Mutations in a nanobody against a DUF559 domain-containing protein

Our target is a DUF559 domain-containing protein from Alphaproteobacteria, and the sequence we use may be just one domain of it. The site combines a helical face, which mixes hydrophobic and charged side chains, with a neighbouring beta strand.

Here is the target: MVEKRLTGTARKLRGDPTEAEKMLWTRLRAGQIDGFKFVRQFPIGAHVADFACRGARLVIELDGGQHASSDSDAPRTALIEAHGYRVIRFWNHDVLANMDGVLESIRAELMLARNRGPLLP

Here is the starting binder, a nanobody: EVQLVESGGGLVQPGGSLTLSCAASGFTFSEYVMAWYRQAPGKKRELVAGINPLDSAKYMDSVKGRFTISRDNAKNSVYLQMNSLRAEDTAVYYCATSRRSGHMVKMVWGQGTLVTVSS

Here is the predicted structure of the unmutated complex.
């Protein structure tokens, strides 16, 4: 029963950026990852980050695997980092197909952040 | 190329001890969080312990006080000392880290080492 429902939903959701964001949010909200508080659609300067944890100065961005233009991402990343945030990215297909791996990577990045303190404001 | 190679697994009686080792290569080991995960048959892989570059460690509740994670940055190695082993500790144990390629992040796993706790 559960396997059939999840399998059908997973196929429909594969590759959908909005659904990847929704799925990841259900796992980030309410301090579920080691008590760290995340918010969605967080303004940082002129940009809106998909997810941010202010306490760890960590931004998480989801990316589609179909266009690999790093040129369009580099200016955005540089501006976010200038506001004191580290940026990590995950492919939408990994969120949809390998949520556990994504969450453990986020946990590792949060553990790393505990030792660095705030970057520049 | 990132490589993680676990060793030290084996068969041990309840109450016994084992030390797992993980040799790492292909990245700047001292800058990364290292972790041990385990997976028992039919169960999801779960975090056992993690350790950051400043030796700050985190443990799952059921292993606190029995397991100790440590790292040796000079040898690019991470260890898991497992004491007071129980049958429920039986699993394949994996060394892991979060790899970065630019800003893209993905978990990297070793091949695993089997720990069996049985009388």
């Amino acid at each position: 029963m559960v396997e059939k429902r999840l399998t059908g939903t997973a196929r429909k959701l594969r590759g959908d950026p909005t659904e990847a964001e929704k799925m990841l949010w259900t796992r980030l909200r309410a301090g579920q990852i080691d008590g760290f508080k995340f918010v969605r659609q967080f303004p940082i300067g002129a940009h809106v980050a998909d997810f941010a944890c202010r306490g760890a100065r960590l931004v998480i961005e989801l990316d589609g695997g179909q266009h690999a233009s790093s040129d369009s991402d580099a200016p955005r990343t540089a501006l976010i980092e200038a506001h004191g945030y580290r940026v990590i990215r995950f492919w939408n297909h990994d969120v949809l197909a390998n949520m556990d791996g994504v969450l453990e990577s986020i946990r590792a990045e949060l553990m790393l952040a505990r030792n660095r303190g705030p970057l520049l404001p | 190329e990132v490589q993680l190679v676990e060793s030290g697994g084996g068969l041990v009686q309840p109450g016994g001890s084992l030390t797992l080792s993980c040799a790492a290569s292909g990245f700047t080991f001292s800058e990364y969080v290292m972790a041990w995960y385990r997976q028992a048959p039919g169960k999801k892989r779960e975090l056992v312990a993690g350790i950051n570059p400043l030796d700050s460690a985190k443990y799952m509740d059921s292993v606190k006080g029995r397991f100790t994670i440590s790292r040796d940055n000079a040898k690019n190695s991470v260890y898991l000392q497992m004491n007071s082993l129980r049958a429920e500790d039986t699993a394949v144990y994996y060394c892991a880290t979060s790899r970065r390629s630019g800003h893209m992040v993905k978990m990297v796993w070793g091949q695993g080492t089997l720990v069996t706790v049985s009388s």

Every structure I describe is computed, and so is every gain, loss or tie; none is measured. Residues are numbered sequentially along each chain, without an antibody numbering scheme.

In the starting model, the binder's CDR3 loop lies along that strand, with its H103 and V105 forming backbone hydrogen bonds to target R89. On the helical face, binder V33 and P53 rest against target L112, while the binder's framework residue Y37 hydrogen-bonds to target E104. Each variant is made from, and compared with, the best design so far, which I call the reference.

We begin with G50->F in CDR2 and R100->K in CDR3, and predicted affinity decreases sharply. Binder G50 only grazes target M111, so a phenyl ring may have no room there. Binder R100 forms a salt bridge with target E109, close to the like charge of target R86; lysine keeps the charge but has less reach. The variant cannot be placed reliably on the target, and either mutation could be responsible.

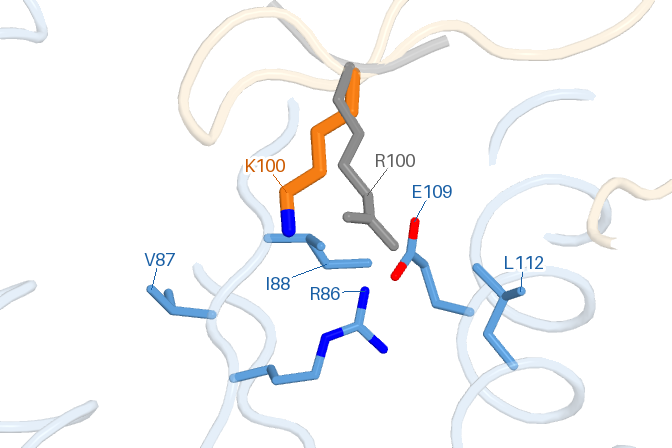
R100->K near target R86, E109 and L112, with the old side chain gray, the new one orange and target residues blue. Only one of the repeated predictions is pictured each time, with dashes for its possible hydrogen bonds; a bond that most other predictions lack is treated as absent in the text.

Pairing R100->K with M107->L, also in CDR3, makes predicted binding much weaker. In the reference, binder M107 lies against target E104 and S105, and its backbone hydrogen-bonds to that serine. Leucine is similarly hydrophobic but branched, and it arrives together with a change at the salt bridge to target E109. With no dependable model of the complex, we cannot separate their effects.

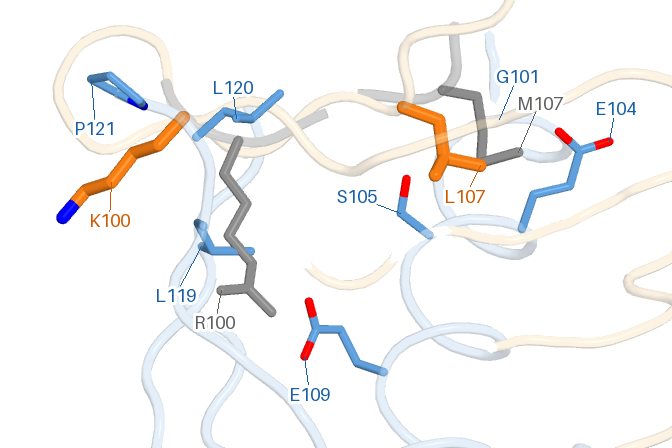
M107->L and R100->K, with target G101, E104, S105 and E109.

The variant with E31->D in CDR1 and H103->G in CDR3 scores far below the reference. Binder E31 just brushes target L112, whereas binder H103 sits against target T77 and V87 and hydrogen-bonds to target E81. Glycine removes that side chain and may loosen the backbone that pairs with the target strand. That makes it the likelier cause, although the new binding arrangement is uncertain.

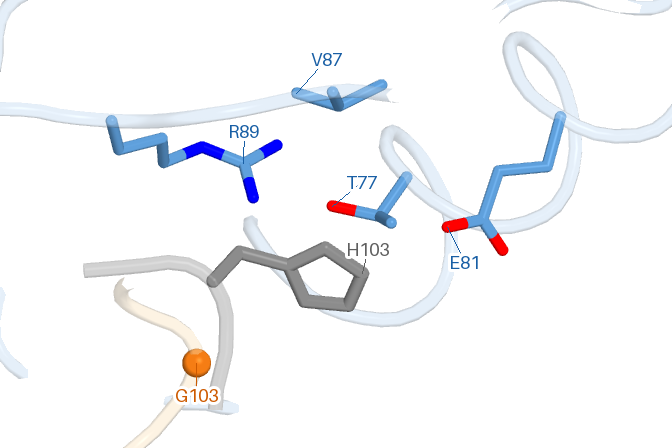
H103->G beside target T77, E81, V87 and R89.

Together, K58->E in CDR2 and M107->I are predicted to be very harmful. Binder K58 forms a salt bridge with D34 in a target loop, so glutamate would turn attraction into repulsion. Isoleucine branches right next to the backbone and may fit the target helix less easily than methionine. Both explanations are inferences, since no convincing complex emerges.

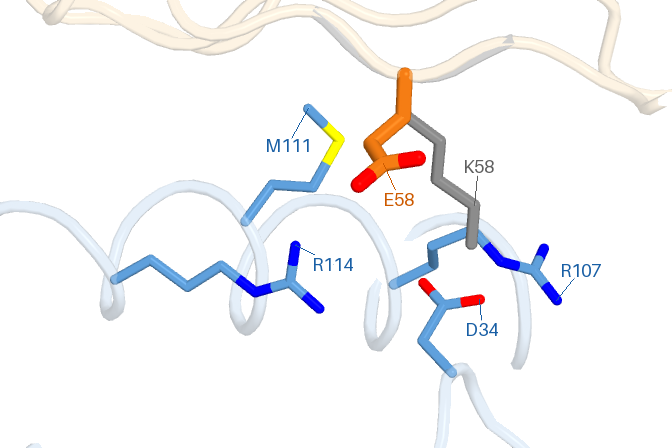
K58->E laid onto the reference pose, with target D34, R107, M111 and R114.

With G50->M and H103->E, predicted affinity decreases. Methionine adds bulk where the binder's glycine scarcely reaches target M111. Glutamate would put a negative charge beside target E81, the histidine's hydrogen-bond partner. Crowding and repulsion are both plausible, but the variant's position on the target is unresolved. The starting design remains our reference.

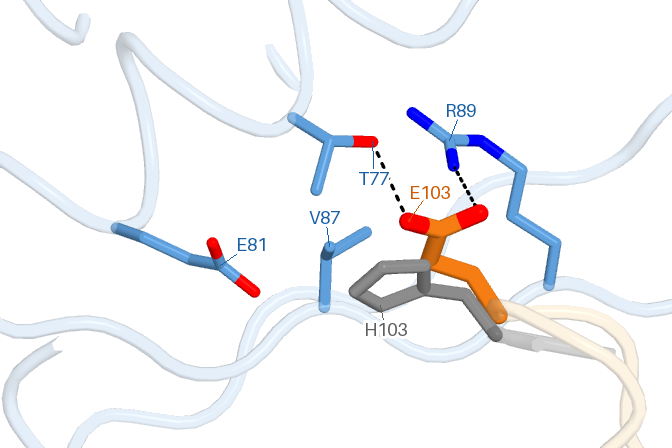
H103->E among target T77, E81, V87 and R89.

Next is M104->F in CDR3, and predicted affinity increases. The binder's methionine rests on R89, F90 and W91 of the target strand. Phenylalanine keeps those contacts and also reaches target D63. A flat, rigid ring probably covers this partly aromatic surface better, with less flexibility to lose on binding. Because the mutation comes alone, it earns the credit, and we carry it forward.

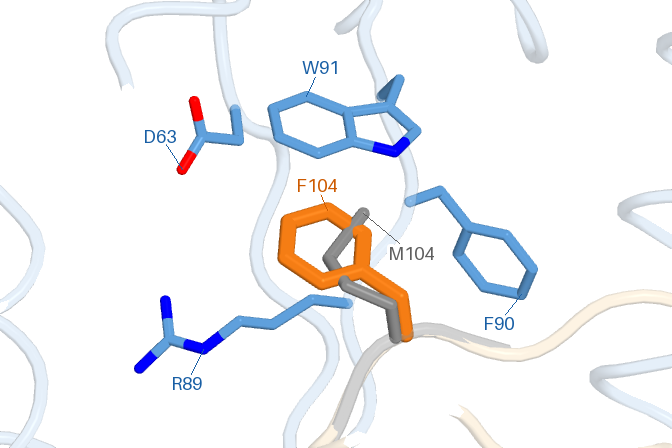
M104->F against target D63, R89, F90 and W91.

For M107->L on its own, predicted binding is much weaker. The local contacts do not explain this: leucine still touches target E104 and S105 and keeps the backbone hydrogen bond. Elsewhere, the salt bridge from binder K44 to target D100 disappears, which may reflect a subtle change in how the nanobody sits. Even a conservative substitution can be costly in these predictions.

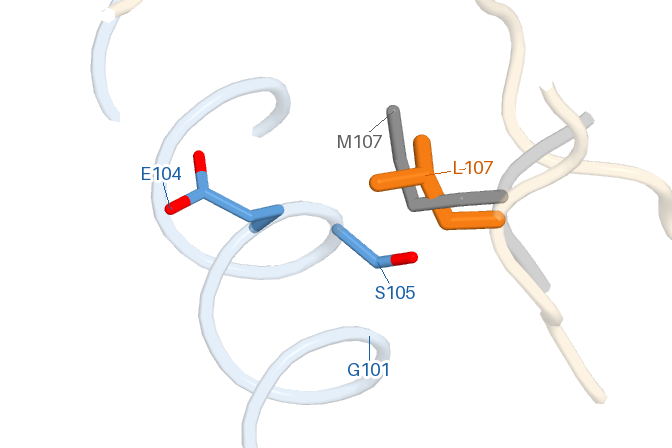
M107->L beside target G101, E104 and S105.

Two CDR3 mutations, S98->V and H103->S, are jointly predicted to be helpful. Binder S98 only skims target S105, A108 and E109, while valine settles against target S105. At binder position 103, serine gives up the contacts with target T77, E81 and V87, but keeps the backbone pairing with target R89 and adds a hydrogen bond to it. Better packing by valine could explain the gain, though neither mutation is isolated. Both enter the reference.

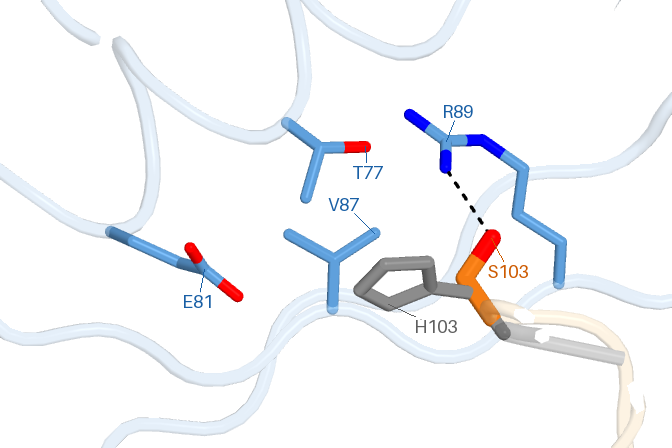
H103->S with target T77, E81, V87 and R89.

In CDR2, N52->D with L54->N scores below the reference. Binder N52 hydrogen-bonds to the backbone of target M111, whereas aspartate bonds to and touches target N115. Binder L54 leans on target R114, and its replacement finds no lasting contact. The new interactions apparently do not make up for those lost; aspartate, unlike asparagine, has no side-chain donor to offer a backbone carbonyl.

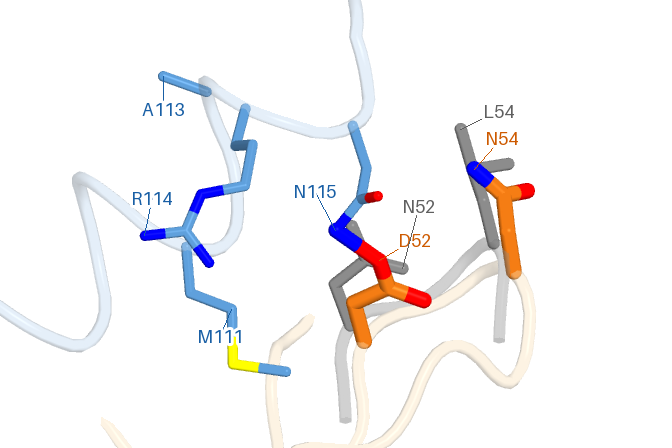
N52->D and L54->N near target M111, A113, R114 and N115.

When we make M107->A, predicted affinity decreases greatly. The backbone hydrogen bond to target S105 survives, but alanine loses the methionine's packing against target G101, E104 and S105. The nanobody also moves: its N52 and L54 lose their contacts with target M111 and R114, and its K58 ends up near the like charge of target R114. This suggests that the methionine side chain helps set the orientation of the whole binder.

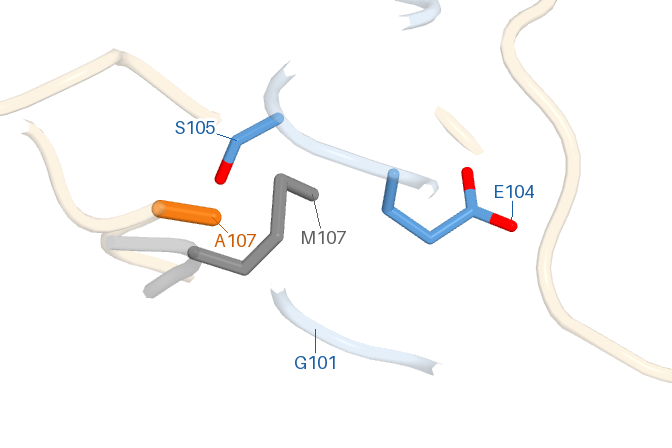
M107->A next to target G101, E104 and S105.

Combining R100->F with F104->K gives far weaker predicted binding. Phenylalanine cannot reproduce the arginine's salt bridge with target E109. At binder position 104, lysine would replace a well-packed ring with a positive charge near target R89, though target D63 is also close. There is no trustworthy structure to tell us which change matters more.

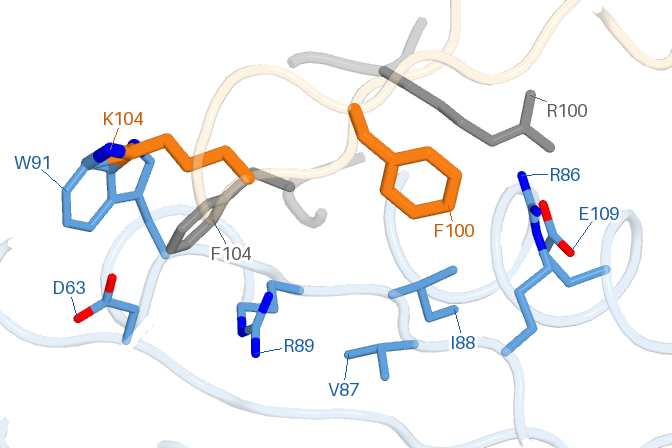
R100->F and F104->K, with target D63, R86, R89, W91 and E109.

The pair F104->W and M107->D is predicted to be strongly harmful. Tryptophan remains aromatic but may be too large for the phenylalanine's place between target D63 and W91. Aspartate would trade the methionine's packing for a negative charge beside target E104. The binding geometry is uncertain, and given the sensitivity of binder position 107, we learn little about tryptophan itself.

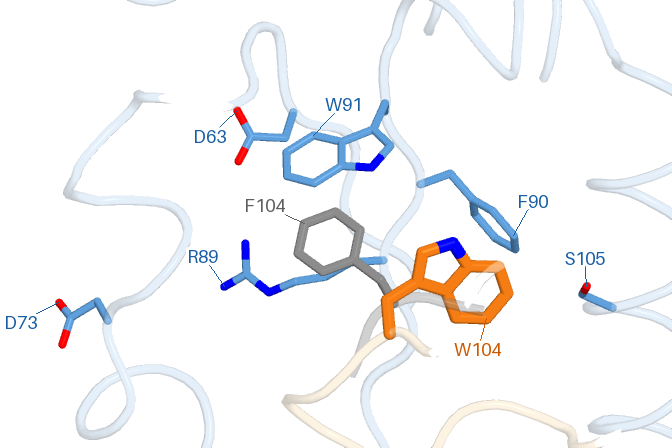
F104->W near target D63, R89, F90 and W91.

Now take Y32->E in CDR1 with S103->H: predicted affinity increases greatly. The returning histidine again lies against target T77 and V87 and hydrogen-bonds to target E81, while the packing and backbone pairing with target R89 persist. It thus links a target helix to the strand, which is a plausible source of the gain. Neither tyrosine nor glutamate at binder position 32 consistently touches the target, but an indirect contribution remains possible. The reference takes both mutations and keeps its V98 and F104.

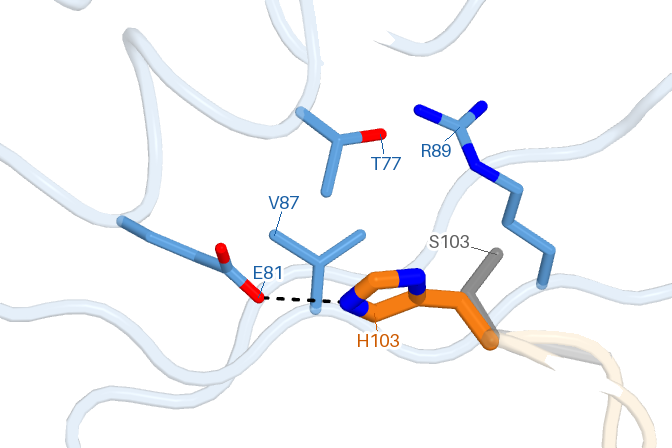
S103->H beside target T77, E81, V87 and R89.

E31->L is predicted to be harmless, with no clear benefit. Both glutamate and leucine make only glancing contact with target L112, so this CDR1 position seems too peripheral for a hydrophobic side chain to pay off. The reference keeps its glutamate.

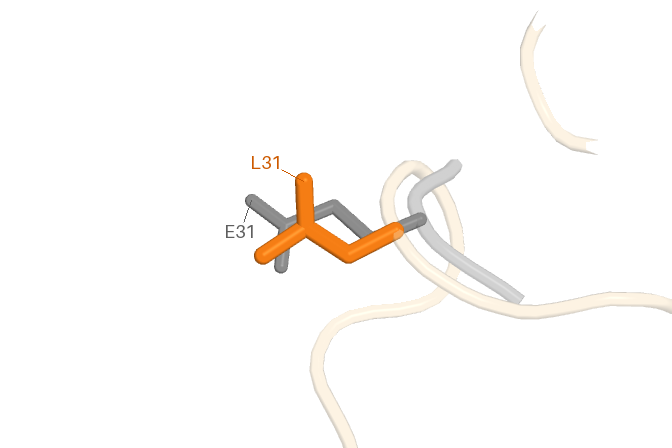
E31->L, with no target residue close enough to be drawn.

After L54->G, predicted affinity is about the same. In the current reference the binder's leucine rests on target N115, which glycine hardly reaches. That packing appears to contribute little, and the reference stays as it is.

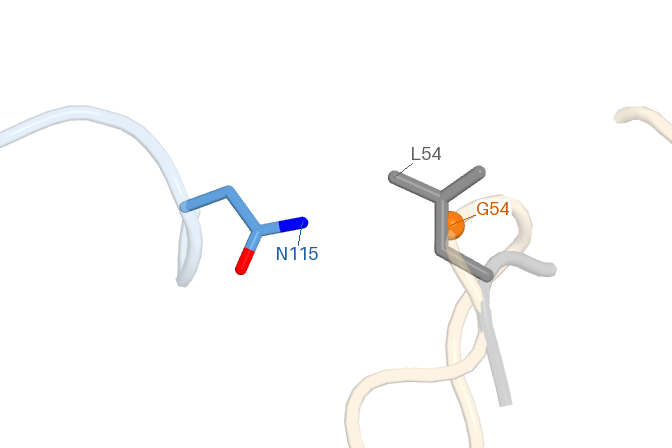
L54->G near target N115.

With V33->D in CDR1 and P53->W in CDR2, the variant scores far below the reference. Binder V33 sits on the hydrophobic patch of target A108, M111 and L112, and binder P53 touches the same leucine. Aspartate would bury a charge there, and tryptophan would replace a compact, loop-stiffening residue with a very bulky one. Either could explain why no reliable complex is found.

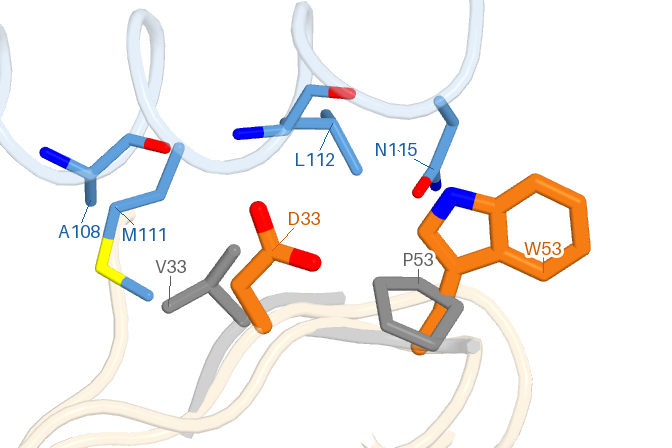
V33->D and P53->W laid onto the reference pose, with target A108, M111, L112 and N115.

L54->Y leaves predicted binding essentially unchanged. Tyrosine exchanges the leucine's packing on target N115 for light touches on target R114, N115 and R116. Since glycine is tolerated too, side-chain size seems to matter little at this edge of the interface. We keep leucine.

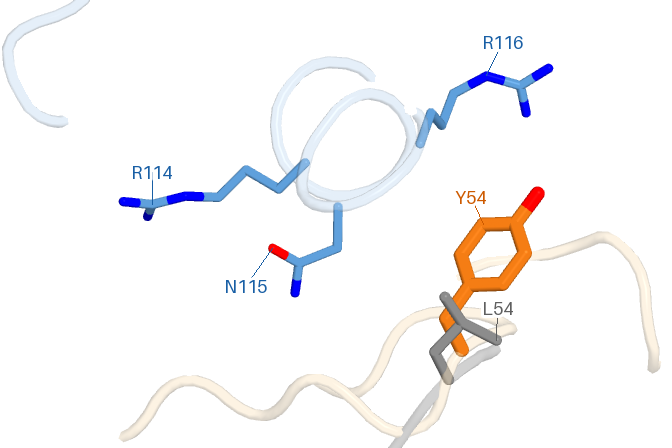
L54->Y alongside target R114, N115 and R116.

For R100->L with F104->Y, predicted affinity decreases steeply. Leucine would relieve the repulsion from target R86, but also forfeit the salt bridge with target E109. Tyrosine adds a hydroxyl that must be accommodated where phenylalanine lies against target D63, R89, F90 and W91. The variant has no well-defined placement, so the cause stays open.

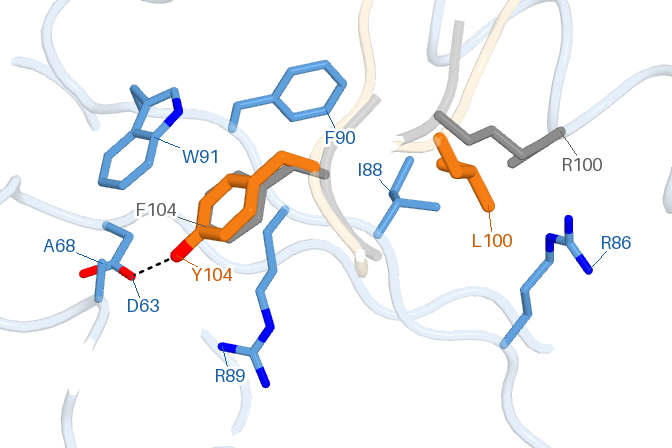
F104->Y and R100->L, with target D63, R86, R89, F90 and W91.

The best design overall carries Y32->E, S98->V and M104->F, with the original histidine back at binder position 103. Its predicted binding is much stronger than that of the start, and its interface is modelled with confidence.

Here is its sequence: EVQLVESGGGLVQPGGSLTLSCAASGFTFSEEVMAWYRQAPGKKRELVAGINPLDSAKYMDSVKGRFTISRDNAKNSVYLQMNSLRAEDTAVYYCATVRRSGHFVKMVWGQGTLVTVSS

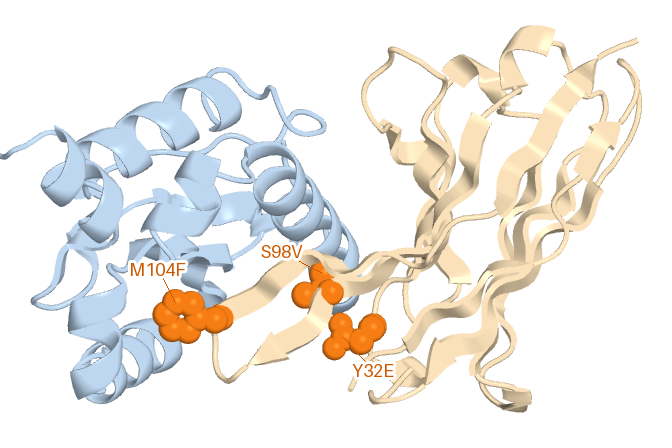
The whole final complex, with the target pale blue, the binder pale orange and the side chains that differ from the start as orange spheres.

So what does this target want from a binder? Along the strand, the predictions favor a CDR3 that pairs its backbone with target R89 through binder H103 and V105. Between them, they prefer phenylalanine to methionine for covering target D63, R89, F90 and W91. They also favor histidine at binder position 103, reaching target E81, and valine at binder position 98, although the support for both, as for binder E32, comes from paired mutations.

On the helical face, the predictions favor a long, unbranched methionine at binder position 107, where leucine and alanine are each very costly. Paired mutations also argue for keeping the binder's compact, nonpolar V33 and P53 against target L112, and its R100 within reach of target E109. Binder positions 31 and 54 tolerate the single changes tried. With the same caution about pairs, the predictions advise against bulk at binder position 50, glycine at 103, lysine at 104, and acidic side chains facing the target's hydrophobic patch or its own acids, D34, E81 and E104.